Biochemist: The target is a cyanobacterial protein containing an ACT domain. What does its binding site look like?

Structural biologist: It is a helix beside an exposed strand edge, with a connecting loop and a patch nearer the C-terminus. Every structure and effect on binding here is computed; nothing has been measured.

Biochemist: The target's sequence is MANQRWVFVVRALDHPGTLTAAAAVFSQRGVSLEGILGSGITPTTPEDGRLILTFRATEKKQALLHRTLERLSSIFQVDAYTYDDERLRAIAVAKLSLDAALTSDGDNVSVETIRQTTTDQMVMVTGTPLAVEEAIEHCRHHEQLQDVVMSYITV

The starting minibinder is GDDERIEIEESDNVIVIRLYDGDDTIELTILFIDDHIFASVKIESPDDDEEPNALKTFVAVKLFEKFREKFGKKAKSWSISFRFSYS

Predicted structure:
């Protein structure tokens, strides 16, 4: 069976050990996480957290990871998405050279300059996962990408 | 021995944490933007064996959690992205 790209959306306690416990499940199965996004839904309560986990695995391995995560005491629910699910959005924050000309492309990507200095600029890029990845790779190919952080979001 | 070491570099809004273990390097580049902590993790290894890389990813998560516990308690959200370099 071929590996696919997966996104797990995890409802969990926002406690220090929750992420570590989830990551251990992946490590024990030899699966490398590619991205993690974490947040609390309510800033005044640690009991309502979200983790978004991205990785590659066969469907069989994905199902095993899914079941194992759901048994952790701090995890209430795990929803699985394939990477090409139309409900997913990607967000990247990138540090680019000043000569980079990354601009919005209709419905595919939205680009917003967050900050510009005399030496670089910082931009936020949003869109579908494929479109955002293509935009970032374009910058990397032209040696305009100094750094980037990227994750996937949905509800 | 003394094969493991940690280096920390600070400048402006950026913190870089490097863990060296033999030929392996785990580098966390951490950015603070508003109430969000961005972490980019680069894992450099001479081999592309998936099982050792999954363990290094877990180590990076533990490093990030220690950082967040000490320095990032006020952030509302955070993210980690991982990059792997192979020969």

How do they meet?

Structural biologist: The binder's first helix lies against the target's helix and loop, from Leu19 to Leu33, while its last strand pairs with the target's Glu34 to Gly40. Each design mutates the best binder so far, the parent.

Biochemist: With valine in place of Ser40 and phenylalanine in place of Val61, does the binder hold more tightly?

Structural biologist: No, predicted binding is far weaker, with no reliable pose. Ser40 only grazed the target, but Val61 nestled against its Leu19 and Ala23, where a ring may not fit.

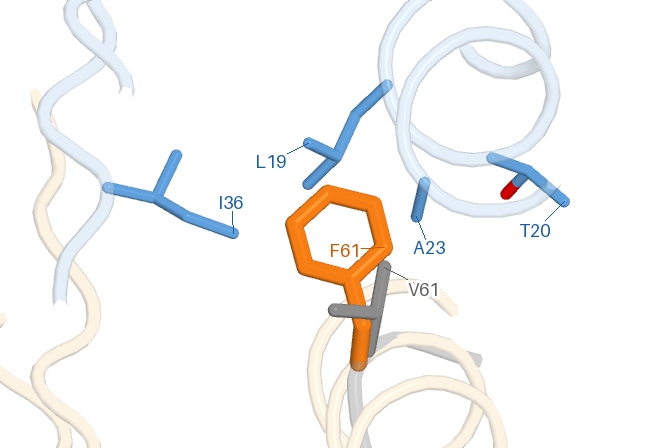
Phenylalanine in place of Val61, overlaid on the parent's pose by the target's Leu19, Thr20, Ala23 and Ile36, with the old side chain gray, the new orange and target residues blue. The close-ups each come from a single predicted structure, whose polar contacts are dashed; some don't hold up in repeat predictions, and the text doesn't count them.

Biochemist: What would you anticipate from serine in place of Ala54 and phenylalanine in place of Arg68?

Structural biologist: A predicted decline. Ser54 keeps alanine's contacts with the target's Gly30 and Val31 and its backbone hydrogen bond to Ser32, while neither residue at 68 engages steadily. The contacts don't explain the loss.

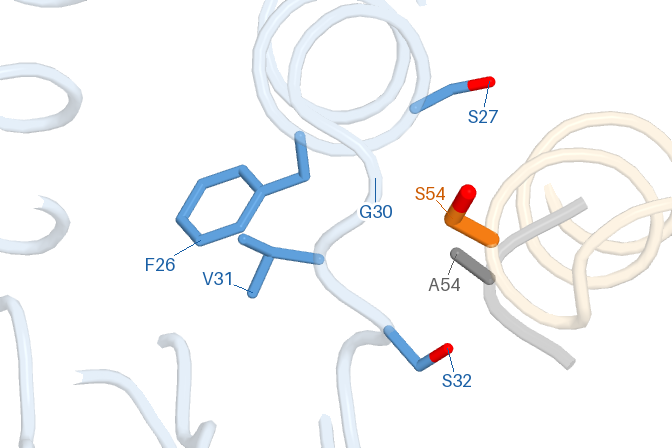
Serine in place of Ala54, near the target's Gly30, Val31 and Ser32.

Biochemist: Which way does binding move with arginine in place of Glu65 and glutamate in place of Phe82?

Structural biologist: Sharply downward in the model, which finds no convincing pose. Glu65 touched the target's Leu19, and Phe82 covered its Leu33 and Ile36. Burying a carboxylate against that greasy surface is probably costly.

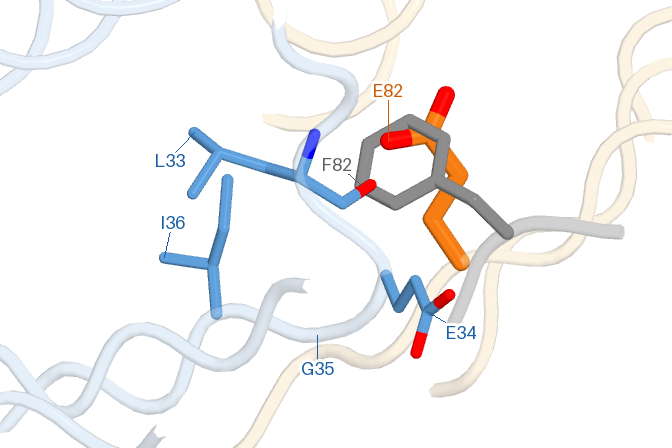
Glutamate in place of Phe82, by the target's Leu33 to Ile36.

Biochemist: Does leucine in place of Ala39, with serine in place of Phe82, tighten binding?

Structural biologist: No, it is predicted to be much weaker, again without a dependable pose. Ala39 only brushed the target's Val149. Serine is too small to replace the ring's hydrophobic contact, though the leucine could also be disruptive.

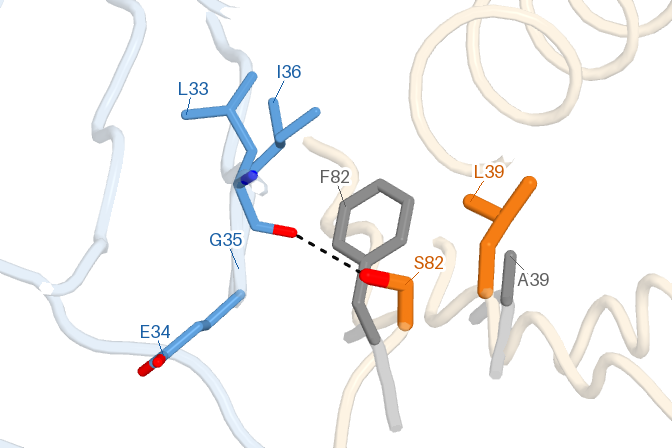
Serine in place of Phe82 and leucine in place of Ala39, with the target's Leu33 to Ile36.

Biochemist: What would you expect from isoleucine in place of Thr29 and tryptophan in place of Phe82?

Structural biologist: A large predicted decline. Position 29 loses a faint touch on the target's Asp147. Trp82 still reaches Ile36 but loses Leu33 and the backbone hydrogen bond to Glu34, and the binder's Phe84 leaves Ser32. The larger ring may disturb strand pairing.

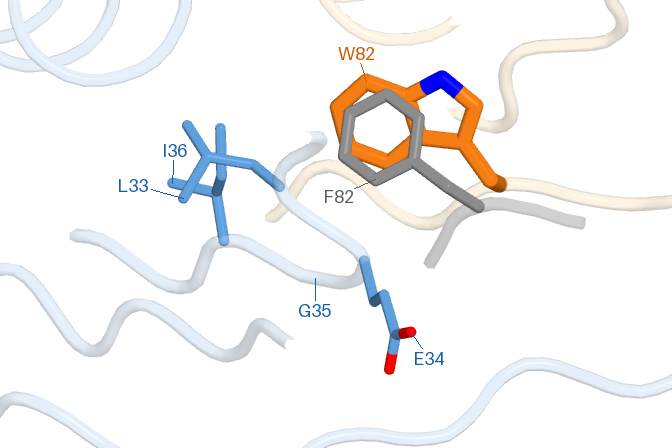
Tryptophan in place of Phe82, by the target's Leu33 to Ile36.

Biochemist: Where do tyrosine in place of Phe58 and leucine in place of Trp78 take binding?

Structural biologist: Upward, by prediction, making this the parent. Tyr58 keeps the target's Ala23, Ala24 and Ser27 but releases Thr20, which the binder's Val61 and Glu65 now touch. Leu78 retains its backbone bond to Gly38 while giving up Leu19, Ile36 and Leu51. Shedding bulk may let the helix settle, but neither mutation can be credited alone.

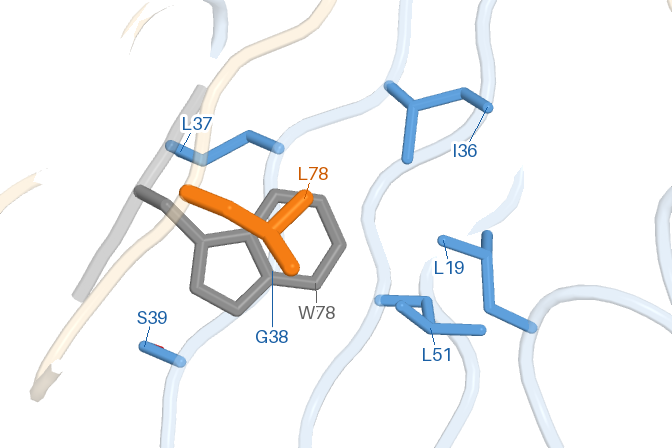
Leucine in place of Trp78, near the target's Leu19, Ile36, Gly38 and Leu51.

Biochemist: Is binding tighter with phenylalanine in place of Tyr58 and leucine in place of Val61?

Structural biologist: No, it is modelled as far weaker. Phe58 regains the target's Thr20, but Leu61 abandons Leu19, Thr20 and Ala23 for Ile36. Since the starting design accommodated Phe58, I suspect crowding at 61.

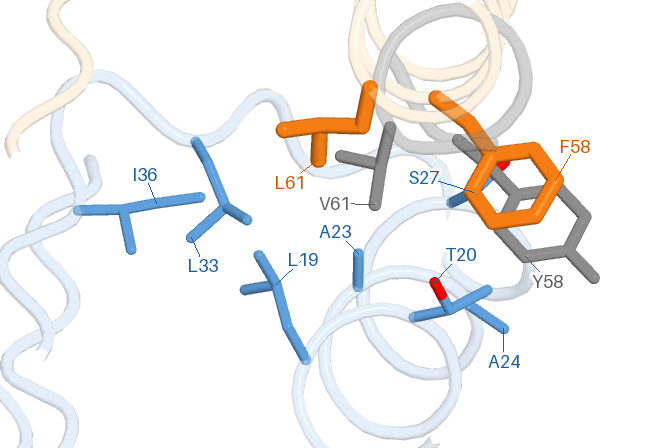
Phenylalanine in place of Tyr58 and leucine in place of Val61, near the target's Leu19, Thr20, Ala23 and Ile36.

Biochemist: What would follow from threonine in place of Ala54 and isoleucine in place of Ser79?

Structural biologist: A steep predicted decline, with no credible pose. Ser79 skimmed the target's Ile36 and Leu37, whereas Ala54 sat close against its Gly30 and Val31. That spot may lack room for a branched side chain.

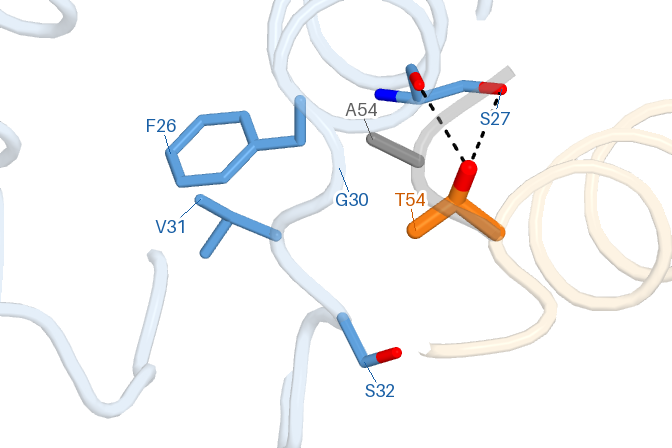
Threonine in place of Ala54, near the target's Gly30, Val31 and Ser32.

Biochemist: In what direction, if any, do leucine in place of Tyr58 and tyrosine in place of Phe84 move binding?

Structural biologist: Predicted binding stays put, and so does the parent. Leu58 covers the same target residues as tyrosine, so a ring seems optional there. Tyr84 adds a hydrogen bond to the target's Leu33 backbone, perhaps offset by Val61 and Glu65 leaving Thr20.

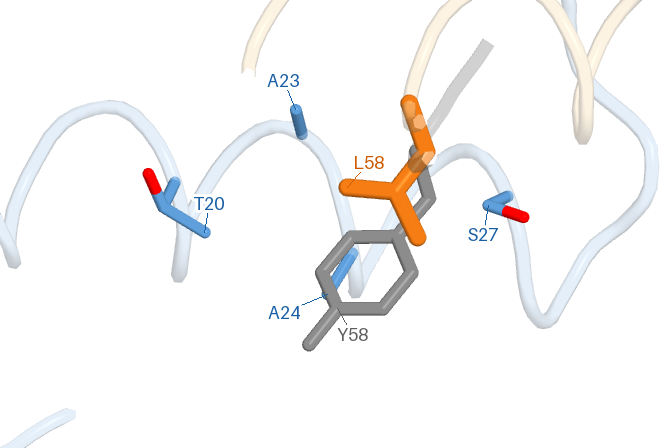
Leucine in place of Tyr58, by the target's Ala23, Ala24 and Ser27.

Biochemist: Do arginine in place of His36 and methionine in place of Thr57 give tighter binding?

Structural biologist: Yes, it is predicted to be tighter, and this becomes the parent. His36 had no steady partner, but Arg36 forms a salt bridge with the target's Asp147 and rests on Val149. Met57 extends threonine's contact with Ser32 to the hydrophobic Leu33. Either could help.

The pose also shifts. The binder's Glu50 gains hydrogen bonds to Ser32, while Ala54, Lys76 and Leu78 lose their backbone bonds to the target. The strand pairing slides by two residues, putting the binder's Phe82 opposite Ile36 and its Phe84 opposite Glu34.

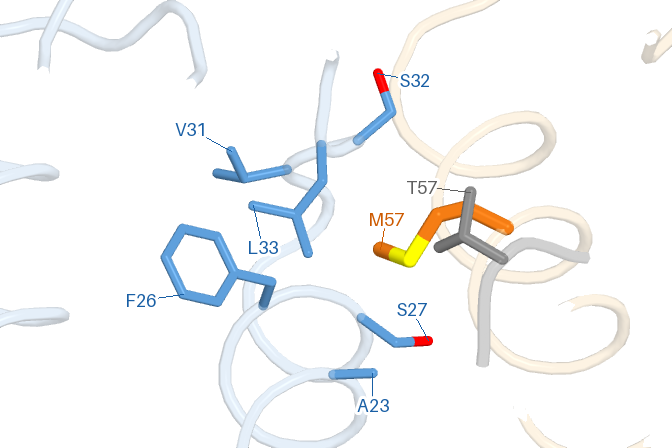
Methionine in place of Thr57, near the target's Val31, Ser32 and Leu33.

Biochemist: What would you anticipate from methionine in place of Phe38 and tryptophan in place of Glu65?

Structural biologist: A large predicted decline, leaving no trustworthy pose. Phe38 lay on the target's Val148, and Glu65 on its Pro16, Leu19 and Thr20. Losing one ring or squeezing in the other could be responsible.

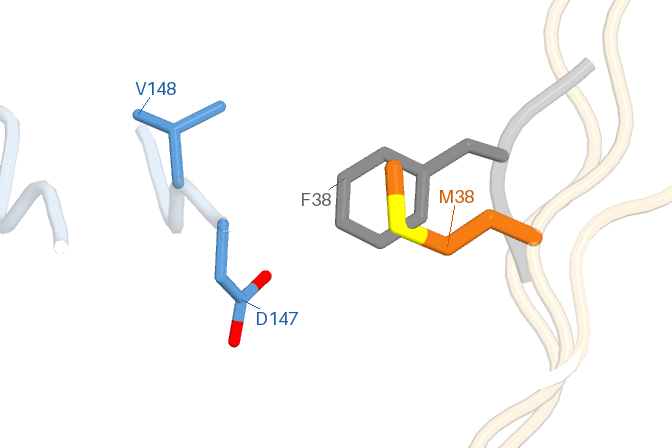
Methionine in place of Phe38, overlaid on the parent's pose by the target's Asp147 and Val148.

Biochemist: Which way does binding go with glutamate in place of Ala75 and proline in place of Ser77?

Structural biologist: Neither way, by prediction, so the parent stays. These loop positions make no lasting target contact before or after. The binder's Lys76 gains a salt bridge to the target's Asp14, but Glu50 loses its bonds to Ser32.

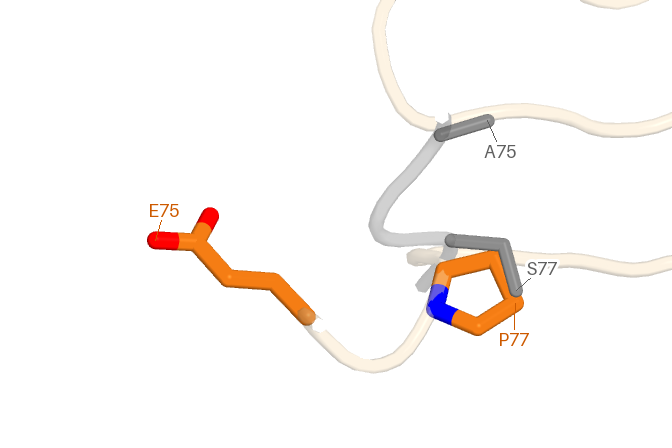
Glutamate in place of Ala75 and proline in place of Ser77, with the parent overlaid on the new pose and no target residue close enough to draw.

Biochemist: Does aspartate in place of Glu50, with tyrosine in place of Glu51, strengthen binding?

Structural biologist: No, predicted binding is essentially unchanged, and neither mutation is kept. The shorter Asp50 loses the hydrogen bonds to the target's Ser32. Tyr51 adds Arg29 to glutamate's contact with Gly30, and Ala54 recovers its backbone bond to Ser32, possibly compensating.

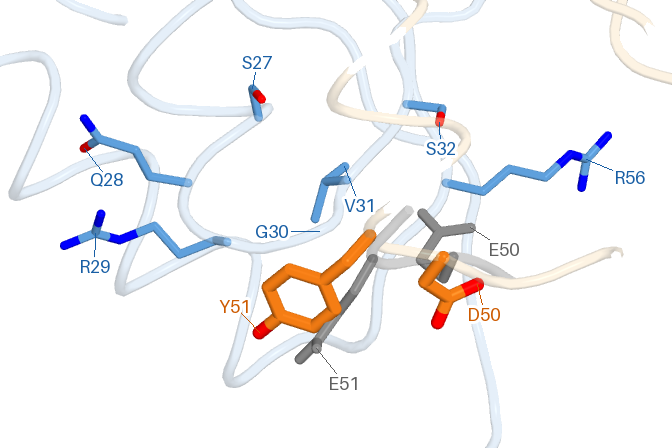
Aspartate in place of Glu50 and tyrosine in place of Glu51, near the target's Arg29, Gly30 and Ser32.

Biochemist: What would you expect from lysine in place of Ile33 and aspartate in place of Glu50?

Structural biologist: A predicted decline. Lys33 loses isoleucine's light touch on the target's Gln146 and Asp147. Asp50 again falls short of bonding to Ser32, this time with no evident compensation.

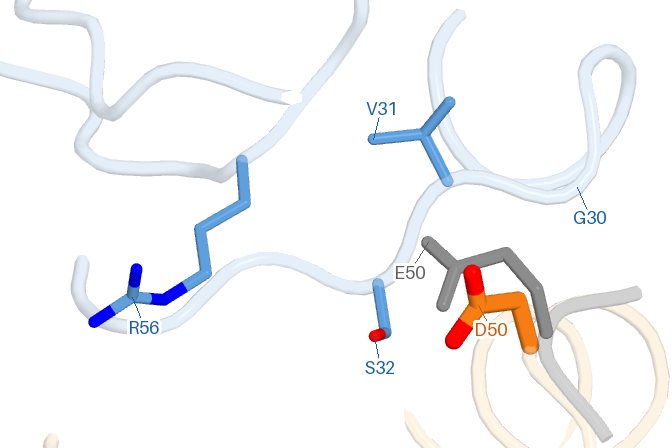
Aspartate in place of Glu50, near the target's Gly30, Val31 and Ser32.

Biochemist: Where do proline in place of Asp48 and aspartate in place of Glu51 send binding?

Structural biologist: Far downward in the prediction, with no settled pose. Asp48 had no steady target contact, and Glu51 touched the target's Gly30. The contacts explain little, though the start of the binder's helix may be disturbed.

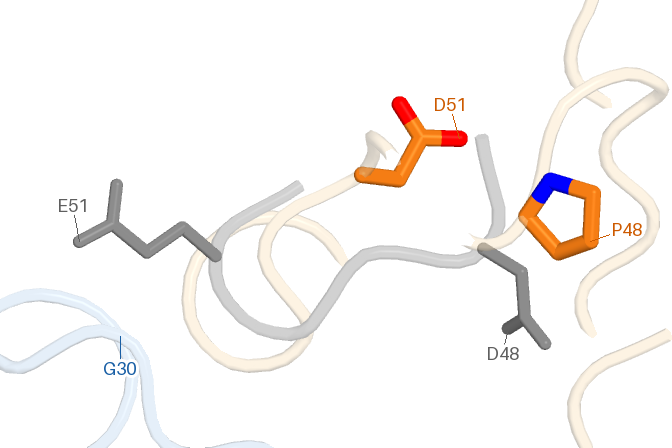
Aspartate in place of Glu51 and proline in place of Asp48, overlaid on the parent's pose by the target's Gly30.

Biochemist: Is binding tighter with phenylalanine in place of Leu55 and leucine in place of Arg68?

Structural biologist: No, it is predicted to be far weaker, and the pose is uncertain. Leu55 only grazed the target's Ser27, and Arg68 its Pro16. Such slight contacts don't account for the drop.

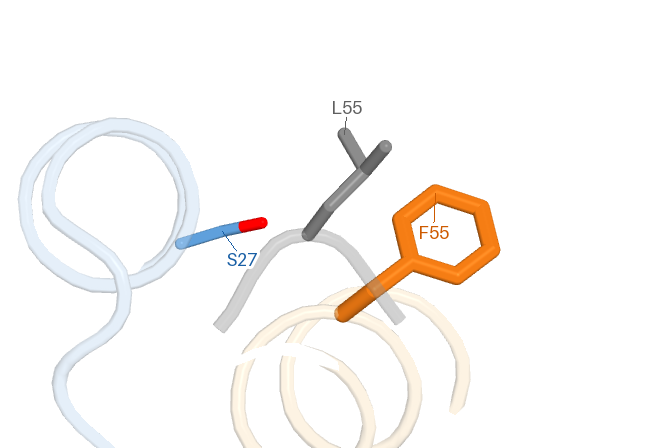
Phenylalanine in place of Leu55, near the target's Ser27.

Biochemist: Which design is best overall?

Structural biologist: The one carrying Arg36, Met57, Tyr58 and Leu78. It has a confidently modelled interface and is predicted to bind better than the start.

Its sequence is GDDERIEIEESDNVIVIRLYDGDDTIELTILFIDDRIFASVKIESPDDDEEPNALKMYVAVKLFEKFREKFGKKAKSLSISFRFSYS

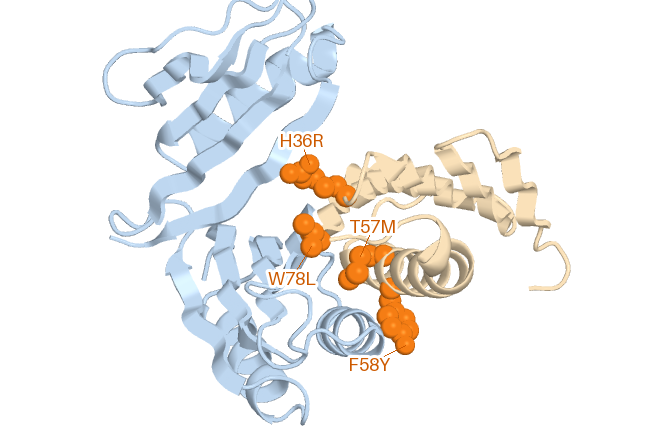
The final complex, with the target pale blue, the binder pale orange and side chains that differ from the start as orange spheres.

Biochemist: So what does this target want?

Structural biologist: The predictions favor a binder strand paired with the target's Glu34 to Gly38, with Phe82 and Phe84 covering its Leu19, Leu33 and Ile36. On the binder's helix, they favor small Ala54 against the target's loop, methionine at 57 over Leu33, tyrosine or leucine at 58, and compact Val61 against Leu19 and Ala23. At the edges, they favor Glu50 reaching the target's Ser32, Arg36 pairing with Asp147, and Phe38 on Val148.

They disfavor enlarging 54 or 61, putting arginine or tryptophan at 65, and replacing Phe82 with something charged, tiny or bulkier, although 82 was varied only before the strand slid. Because the mutations come in pairs, each single-position preference remains an inference.